# Two helices against a tRNA-modification enzyme

A phenylalanine on a helix of L-threonylcarbamoyladenylate synthase from Methanonatronarchaeia marks the site examined here. Side chains from the first two helices of a 63-residue minibinder gather around its ring.

Target sequence: MFKKAVNALKNKEVIVYPTETVYGLGADAKSSQAIKKVFEVKKRPLNKPISIAVSSMDMIEEVAKLNYFKREIIKKILPGPVTLLLDSKNNLPDNLTAGSNKIGIRMPDNELALKIIKRFGGPITSTSANISGTNPPNTPREVNLDVDVVVDNGRTILQLPSTIIDLEEGKIKRRGPLTKSSFIKIFWN

Starting binder: DEKKEYLKDALALANFLGEDEAEKFMKKVLKKYMSPDLVKELLKKLKEIMKRRKKNDDDDDDF

Predicted structure:
């Protein structure tokens, strides 16, 4: 299944992949063609941007504007159940960002997901693997999408979509599984 | 201009972790990167801005 997932990504196809939060819908984030399939499969409005999943700080640096202090913040938060909104280098397809100058970054705390992204060698889309407006899937059986490659890693641990933080503005855009106290513990651990 | 960006990032951190945590992290991280005098200057500015913001925002916990 791992090799099938990597090959599908290389062929501009979509996959379903596990995370610690919910199952994600992945495609080559550098391909407008592959991104278009993500919008079609989940029936997502074209004006809603899609985040990316990465496996390393280097991948983040390639697509987002970082400084020394911001990198140190990110190292404390990722990998983890957080999607960070950062200022974009504007080098990803326009249909991914939907006209925004920010990019959402996820580094999933899931060994299989990280291996898929690393072997693929580039960022993939990070969005829940459900029809827009319906519940995100916590198991492969809950996936109700027209996708041939589904990477099964059982039930997700957290079963809530990621916390979305706009790191540029310091605002919570979506509450997820982390509490403030849990966040502080992770930050100083 | 680089100082402006670090201050902006520290303010963002303070908004979701709190001022004390942001100051502690700023001290820890920036001491490896810049002079103690510059770190003190940035911390002073952070405190001034956060003091102004407390006038408008209290008990806001978005987590």
């Amino acid at each position: 299944m791992f090799k099938k997932a990597v090959n599908a990504l290389k062929n501009k196809e979509v996959i379903v992949y596990p995370t610690e939060t919910v199952y994600g819908l992945g495609a080559d984030a550098k391909s407008s063609q592959a991104i278009k399939k993500v919008f079609e499969v989940k029936k997502r409005p074209l004006n809603k941007p899609i985040s990316i999943a990465v496996s390393s700080m280097d991948m983040i640096e390639e697509v987002a504007k970082l400084n020394y202090f911001k990198r140190e913040i990110i190292k404390k938060i990722l990998p983890g159940p957080v999607t960070l909104l950062l200022d974009s280098k504007n080098n990803l397809p326009d249909n991914l960002t939907a006209g925004s100058n920010k990019i959402g970054i996820r580094m999933p705390d899931n060994e299989l997901a990280l291996k898929i992204i690393k072997r693929f060698g580039g960022p993939i889309t990070s969005t829940s693997a459900n029809i827009s407006g319906t519940n995100p899937p916590n198991t492969p059986r809950e996936v109700n999408l027209d996708v041939d490659v589904v990477v099964d890693n059982g039930r997700t641990i957290l079963q809530l979509p990621s916390t979305i933080i706009d790191l540029e503005e310091g605002k919570i855009k979506r509450r997820g599984p982390l509490t403030k106290s849990s966040f502080i513990k992770i930050f100083w651990n | 201009d680089e100082k402006k960006e670090y201050l902006k990032d520290a303010l963002a951190l303070a908004n979701f972790l709190g001022e004390d945590e942001a100051e502690k992290f700023m001290k820890k991280v920036l001491k490896k990167y810049m002079s103690p005098d510059l770190v003190k200057e940035l911390l002073k500015k952070l405190k001034e801005i956060m003091k102004r913001r407390k006038k408008n925002d209290d008990d806001d916990d978005d987590f």

That ring is the target's Phe69. Beside it, Ile73, Phe183, Ile184, Phe187 and Trp188 form a hydrophobic surface, bordered by Asn67, Tyr68 and a loop running from Leu167 to Glu169. All the interfaces described are computer models, and the effects on binding are predicted from them rather than measured.

Each step applies one or more mutations to the parent, meaning the best design so far, and is compared with it. Mutations always refer to the binder.

## The hydrophobic surface and its rim

Step 1 makes E21D, shortening a helix 2 glutamate that rests on the target's Ile184 and hydrogen-bonds to Trp188. The modelled interaction gets much weaker, and the variant has no reliable placement. In this parent, the shorter side chain may be unable to reach its partners.

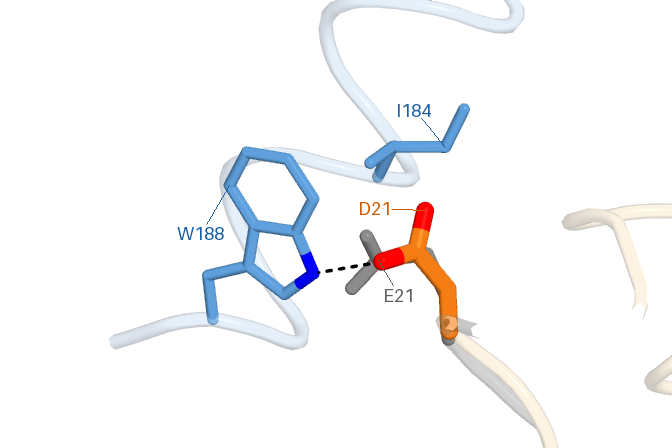
E21D beside Ile184 and Trp188, with the old side chain in gray, the new one in orange and target residues in blue. These views use one predicted model apiece and draw its polar contacts as dashes; the description keeps to bonds found in a majority of the models.

Step 2 combines D9N, F16Y, F25Y and F63N. Binder Asp9 forms a salt bridge with the target's Lys70, Phe16 and Phe25 lie on the hydrophobic surface, and Phe63 touches target Thr179. The set is expected to hurt badly, and its pose is uncertain. Losing a charge pair and adding hydroxyls to packed rings are both plausible costs.

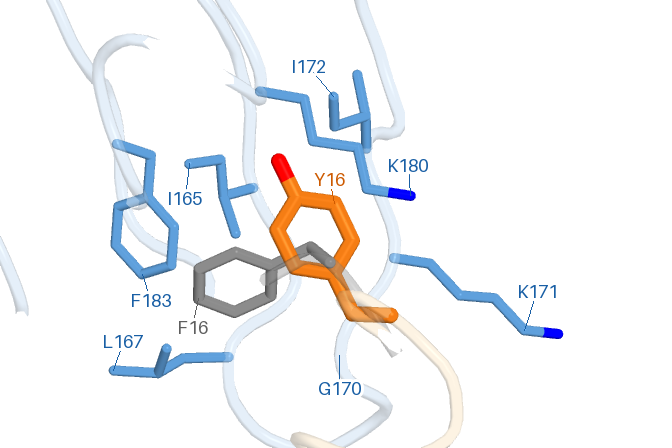
F16Y among target residues including Ile165, Gly170 and Phe183.

Step 3, L13I, alters a helix 1 leucine seated on the target's Ile73 and Phe187. The modelled interaction gets weaker. No dependable pose emerges, but since both residues are hydrophobic, shape probably matters: isoleucine branches closer to the backbone.

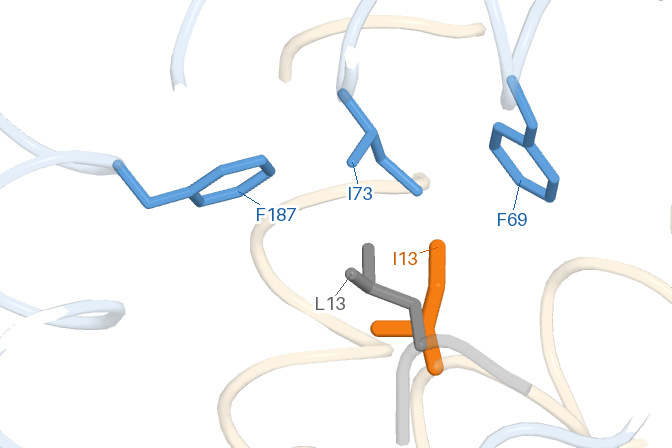
L13I with the target's Phe69, Ile73 and Phe187.

Step 4 pairs L13D with E21F, replacing the same leucine and the glutamate that bonds to target Trp188. A large loss in predicted binding follows, with no trustworthy geometry. A carboxylate facing nonpolar groups would be costly, and phenylalanine cannot keep the hydrogen bond; either could be responsible.

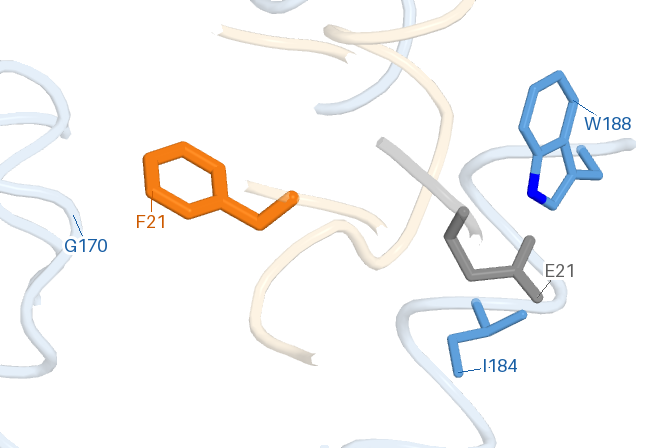
E21F, laid onto the parent's pose, with the target's Gly170, Ile184 and Trp188.

Step 5 brings D9V, L13V, L30F and F63L. In the parent, Asp9 pairs with target Lys70, Leu13 meets Ile73 and Phe187, Leu30 meets Phe69, and Phe63 meets Thr179. Together the mutations are expected to hurt. The new contacts are unresolved, though the missing charge and a smaller residue at position 13 are reasonable suspects.

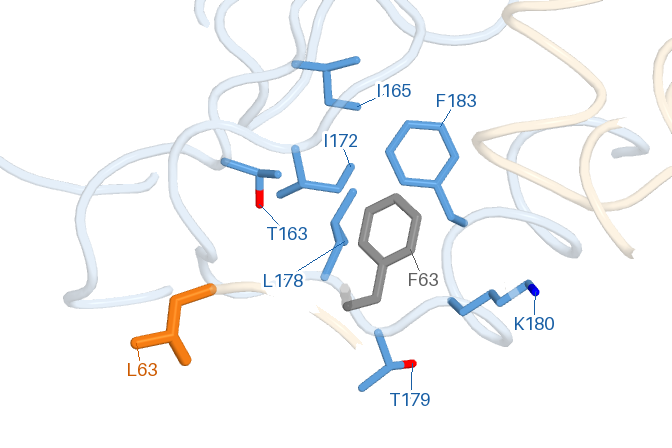
F63L, overlaid on the parent's pose, near the target's Leu178, Thr179 and Lys180.

In step 6, L17A replaces a helix 1 leucine lying against the target's Phe183, Ile184 and Phe187. The modelled interaction weakens sharply, and the binder cannot be placed with confidence. A lone methyl group probably leaves too much of this patch uncovered.

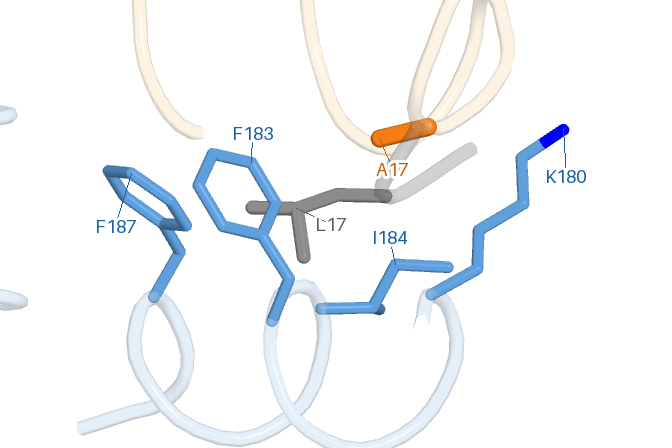
L17A opposite the target's Lys180, Phe183, Ile184 and Phe187.

Step 7 makes N15E, L17F, E21R and Y33F. Besides Leu17 and Glu21, this affects binder Asn15, which hydrogen-bonds to the backbone of target Glu169, and Tyr33, which leans on target Tyr68. Predicted binding is far weaker. Without a secure pose the cause stays open; candidates include a new negative charge by an acidic loop and crowding at position 17.

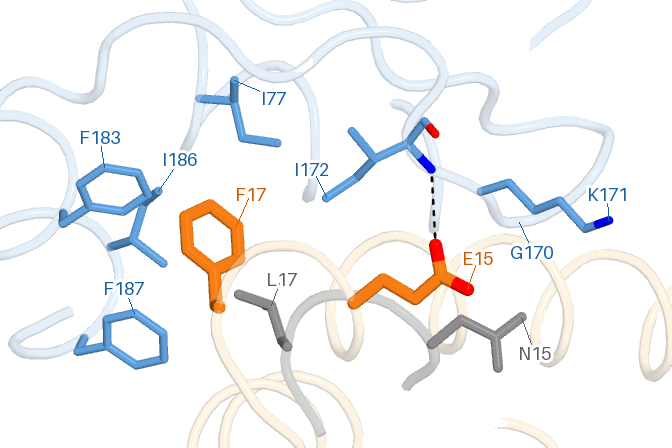
L17F and N15E with target residues including Gly170, Phe183 and Phe187.

## Around Phe69 and the acidic loop

Step 8 is F25H. This helix 2 phenylalanine spans the target's Phe69, Glu72, Ile73, Lys76, Phe187 and Trp188. The mutation is expected to hurt greatly, and leaves the pose in doubt. Histidine's smaller, more polar ring is probably a poor match for these largely nonpolar surroundings.

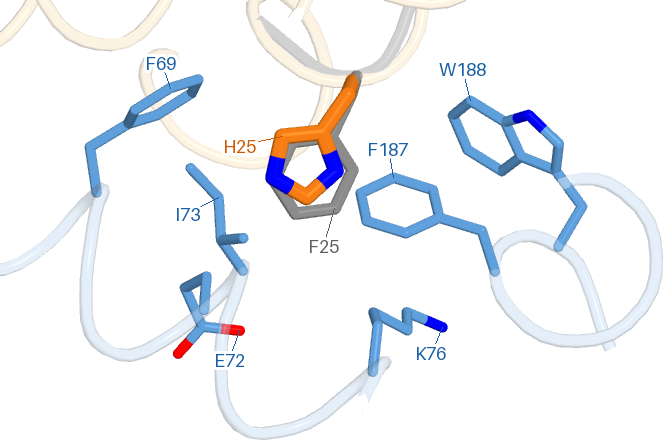
F25H, placed on the parent's pose, amid the target's Phe69, Ile73, Phe187 and Trp188.

Step 9, V29T, falls one helical turn away, where valine touches the target's Tyr68, Phe69 and Glu72. The modelled interaction gets stronger, and this variant replaces the starting design as parent. Threonine keeps the same neighbours, while binder Lys28 no longer sits close to target Lys76. Reduced repulsion may contribute, and a hydroxyl on a valine-like frame may suit this partly polar edge.

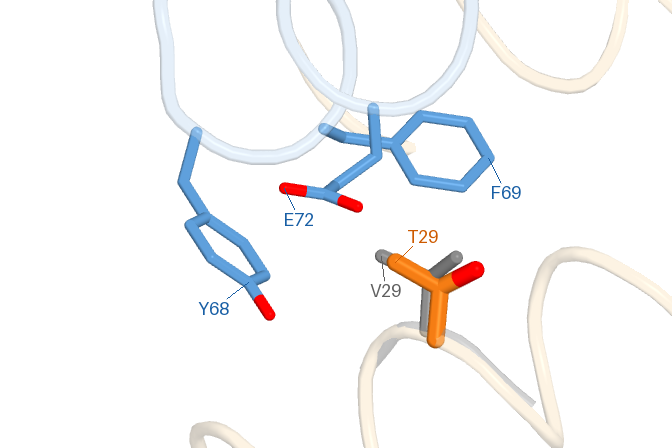
V29T against the target's Tyr68, Phe69 and Glu72.

Step 10 joins F16L and Y33V. Binder Phe16 contacts the target's Ile165, Gly170, Lys171, Ile172 and Phe183, while Tyr33 contacts Tyr68. The pair is expected to help greatly, and both mutations pass into the parent. Leu16 retains those neighbours except Ile172, Val33 still meets Tyr68, and binder Thr29 trades packing on Tyr68 for a backbone hydrogen bond to it. Smaller side chains may let the helices settle better, but neither mutation can be credited alone.

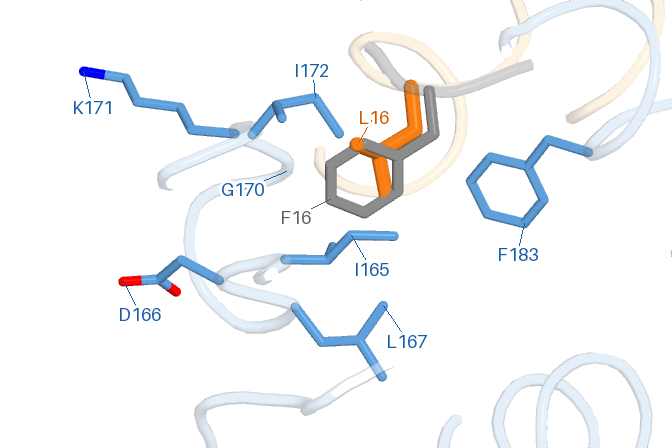
F16L with target residues including Ile165, Gly170, Lys171, Ile172 and Phe183.

Step 11 introduces A12L and M26E. Binder Ala12 only grazes the target from Leu167 to Gly170, and Met26 lies on Phe69. The modelled interaction becomes much weaker, with no convincing arrangement of the complex. Leucine may crowd the loop, or glutamate may pay heavily for shedding water beside an aromatic ring.

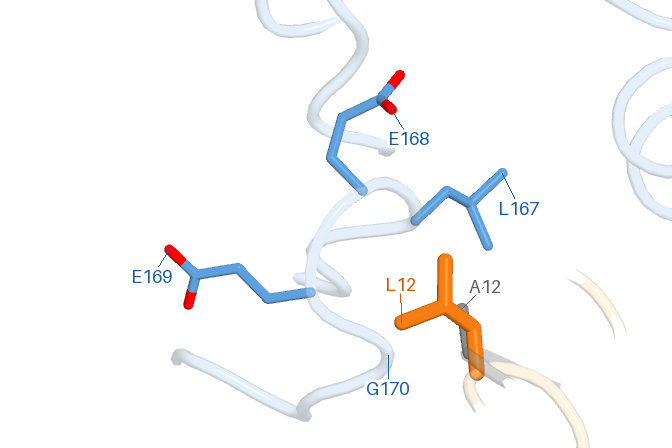
A12L next to the target's Leu167, Glu168, Glu169 and Gly170.

## Beside Trp188

Step 12 makes F25Y alone, adding a hydroxyl to the ring lodged between the target's Phe69 and Trp188. Predicted binding falls steeply. Tyr25 gains a hydrogen bond to the backbone of target Glu72, and binder Lys8 a salt bridge to target Asp87. However, Tyr25 and Lys24 both lose Trp188, Ala10 loses Phe69, and Thr29 loses its bond to Tyr68. Accommodating the hydroxyl seems to disturb more than the new polar contacts repay.

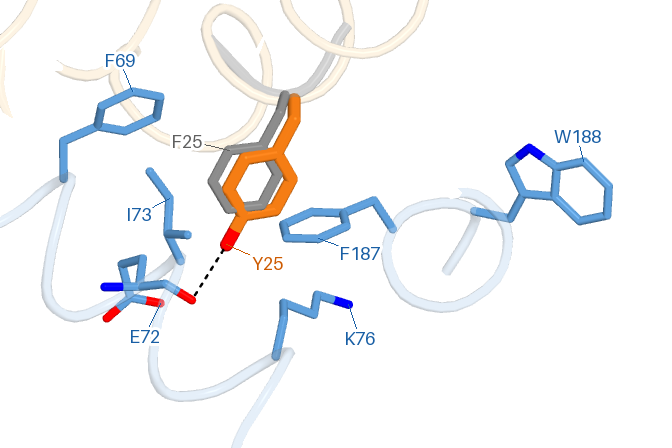
F25Y with the target's Phe69, Glu72, Ile73, Lys76, Phe187 and Trp188.

Step 13 couples K24V with F25Y; both original residues touch target Trp188. This is expected to hurt severely. Val24 makes no lasting target contact, Tyr25 again bonds to Glu72 and leaves Trp188, and binder Glu21 loses its hydrogen bond to that tryptophan. The pattern suggests that holding Trp188 matters.

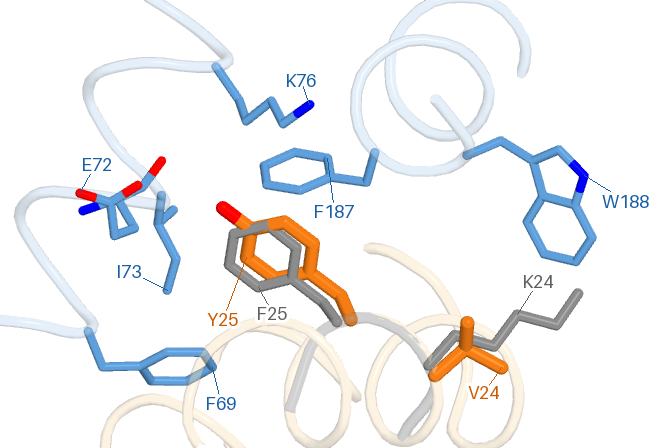
F25Y and K24V near target residues including Glu72, Lys76 and Trp188.

Step 14 makes E21D and K40D. Binder Glu21 hydrogen-bonds to target Trp188, whereas Lys40, in helix 3, has no persistent contact. The modelled interaction is essentially unchanged, so the parent stays. Asp21 keeps the bond and also rests against the tryptophan. The contrast with step 1 suggests that context matters: in this parent, Glu21 has no Ile184 contact to lose. An effect of K40D cannot be excluded.

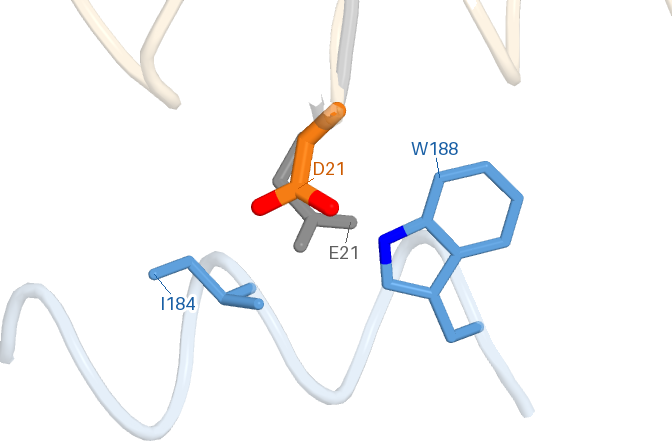
E21D alongside the target's Ile184 and Trp188.

## Along the face of helix 1

Step 15 combines N15L and L30I. Binder Asn15 bonds to the backbone of target Glu169 and touches Gly170, while Leu30 lies against Tyr68 and Phe69. The result is a much weaker modelled interaction. Leu15 keeps only Gly170, Ile30 keeps only Phe69, and the bond from Thr29 to Tyr68 disappears. Losses at either edge of the site could account for this.

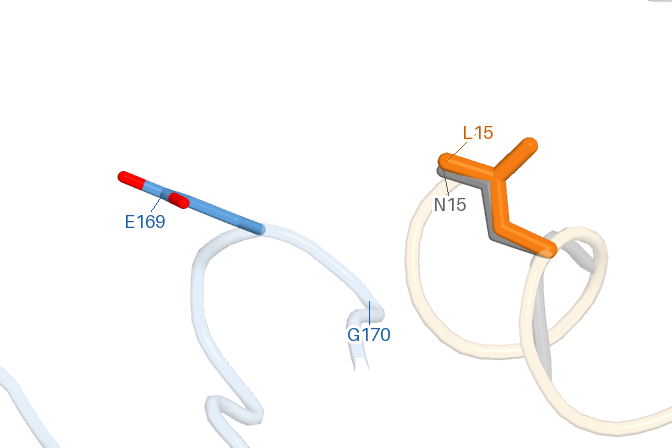
N15L beside the target's Glu169 and Gly170.

Step 16, A10I, enlarges an alanine that sits against target Phe69. The mutation is expected to hurt. Ile10 still meets the ring, and binder Leu13 now does too, but Thr29 loses its hydrogen bond to Tyr68 and Leu30 its contact with that residue. Added bulk on helix 1 may be displacing helix 2.

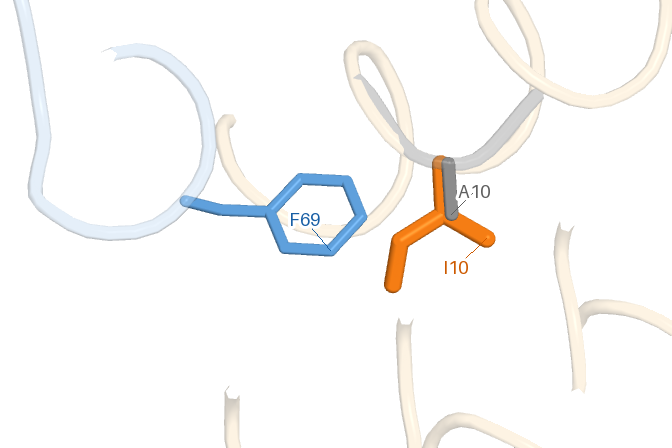
A10I against the target's Phe69.

Step 17 makes L16I, E21D, I49A and D58E. Binder Leu16 touches the target's Ile165, Gly170, Lys171 and Phe183, and Glu21 bonds to Trp188; Ile49 and Asp58, in helix 3, have no stable target contacts. The modelled interaction gets stronger, and all four mutations are kept. Ile16 gives up Lys171, while Asp21 both bonds to and packs against Trp188. Elsewhere, binder Glu5 gains a hydrogen bond to target Asn67, Thr29 regains packing on Tyr68, and Asn15 loses its bond to Glu169. A small resettling may underlie the gain, which cannot be assigned to one mutation.

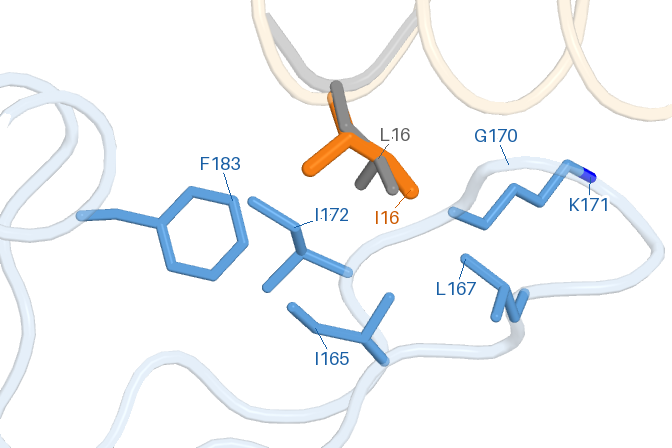
L16I among target residues including Ile165, Gly170, Lys171 and Phe183.

Step 18 brings Y6F, A10G, I16R and F25L. Binder Tyr6 lies along the target's Asn67, Tyr68 and Phe69, Ala10 meets Phe69, Ile16 faces Ile165 and Phe183, and Phe25 reaches from Phe69 to Trp188. The combination is expected to hurt substantially, yields no reliable pose and is dropped. Glycine may loosen the helix, arginine brings charge to a nonpolar patch, and leucine may underfill the space at position 25.

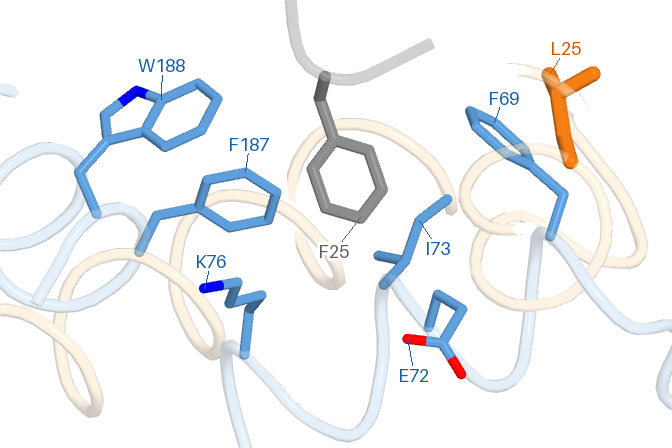
F25L, superimposed on the parent's pose, with the target's Phe69, Ile73, Phe187 and Trp188.

## The interface as a whole

The best design comes from step 17, and its predicted binding is far stronger than that of the starting binder. It carries F16I, E21D, V29T, Y33V, I49A and D58E.

Final binder: DEKKEYLKDALALANILGEDDAEKFMKKTLKKVMSPDLVKELLKKLKEAMKRRKKNDEDDDDF

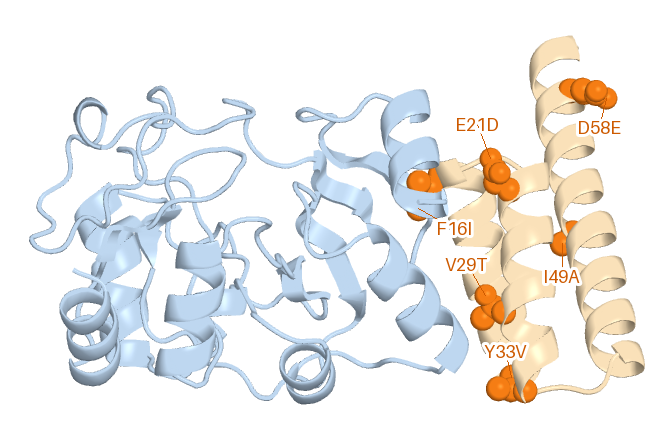
The final complex, with the target in pale blue, the binder in pale orange and side chains that differ from the start as orange spheres.

The predictions favor a closely fitted hydrophobic centre. Binder position 25 prefers phenylalanine, spanning the target's Phe69 and Trp188, over tyrosine or histidine. Leucines at 13 and 17 cover the target's Ile73, Phe183, Ile184 and Phe187; isoleucine at 13 or alanine at 17 is expected to hurt. Against Phe69, a small alanine suits position 10, and the best design retains Tyr6, Met26 and Leu30.

Toward the edges, the favored designs use modest side chains: threonine at 29, leucine or isoleucine at 16, and valine at 33, although the latter two positions change only in combinations. They also keep Asp9 paired with target Lys70, and an acidic residue at 21 bonded to Trp188, its preferred length apparently depending on the rest of the binder.

The models argue against polar or charged groups on the hydrophobic surface and extra bulk at position 10. They also disfavor changes that loosen the hold on Trp188 or break the backbone hydrogen bond between binder Thr29 and target Tyr68, even when a new hydrogen bond appears in exchange.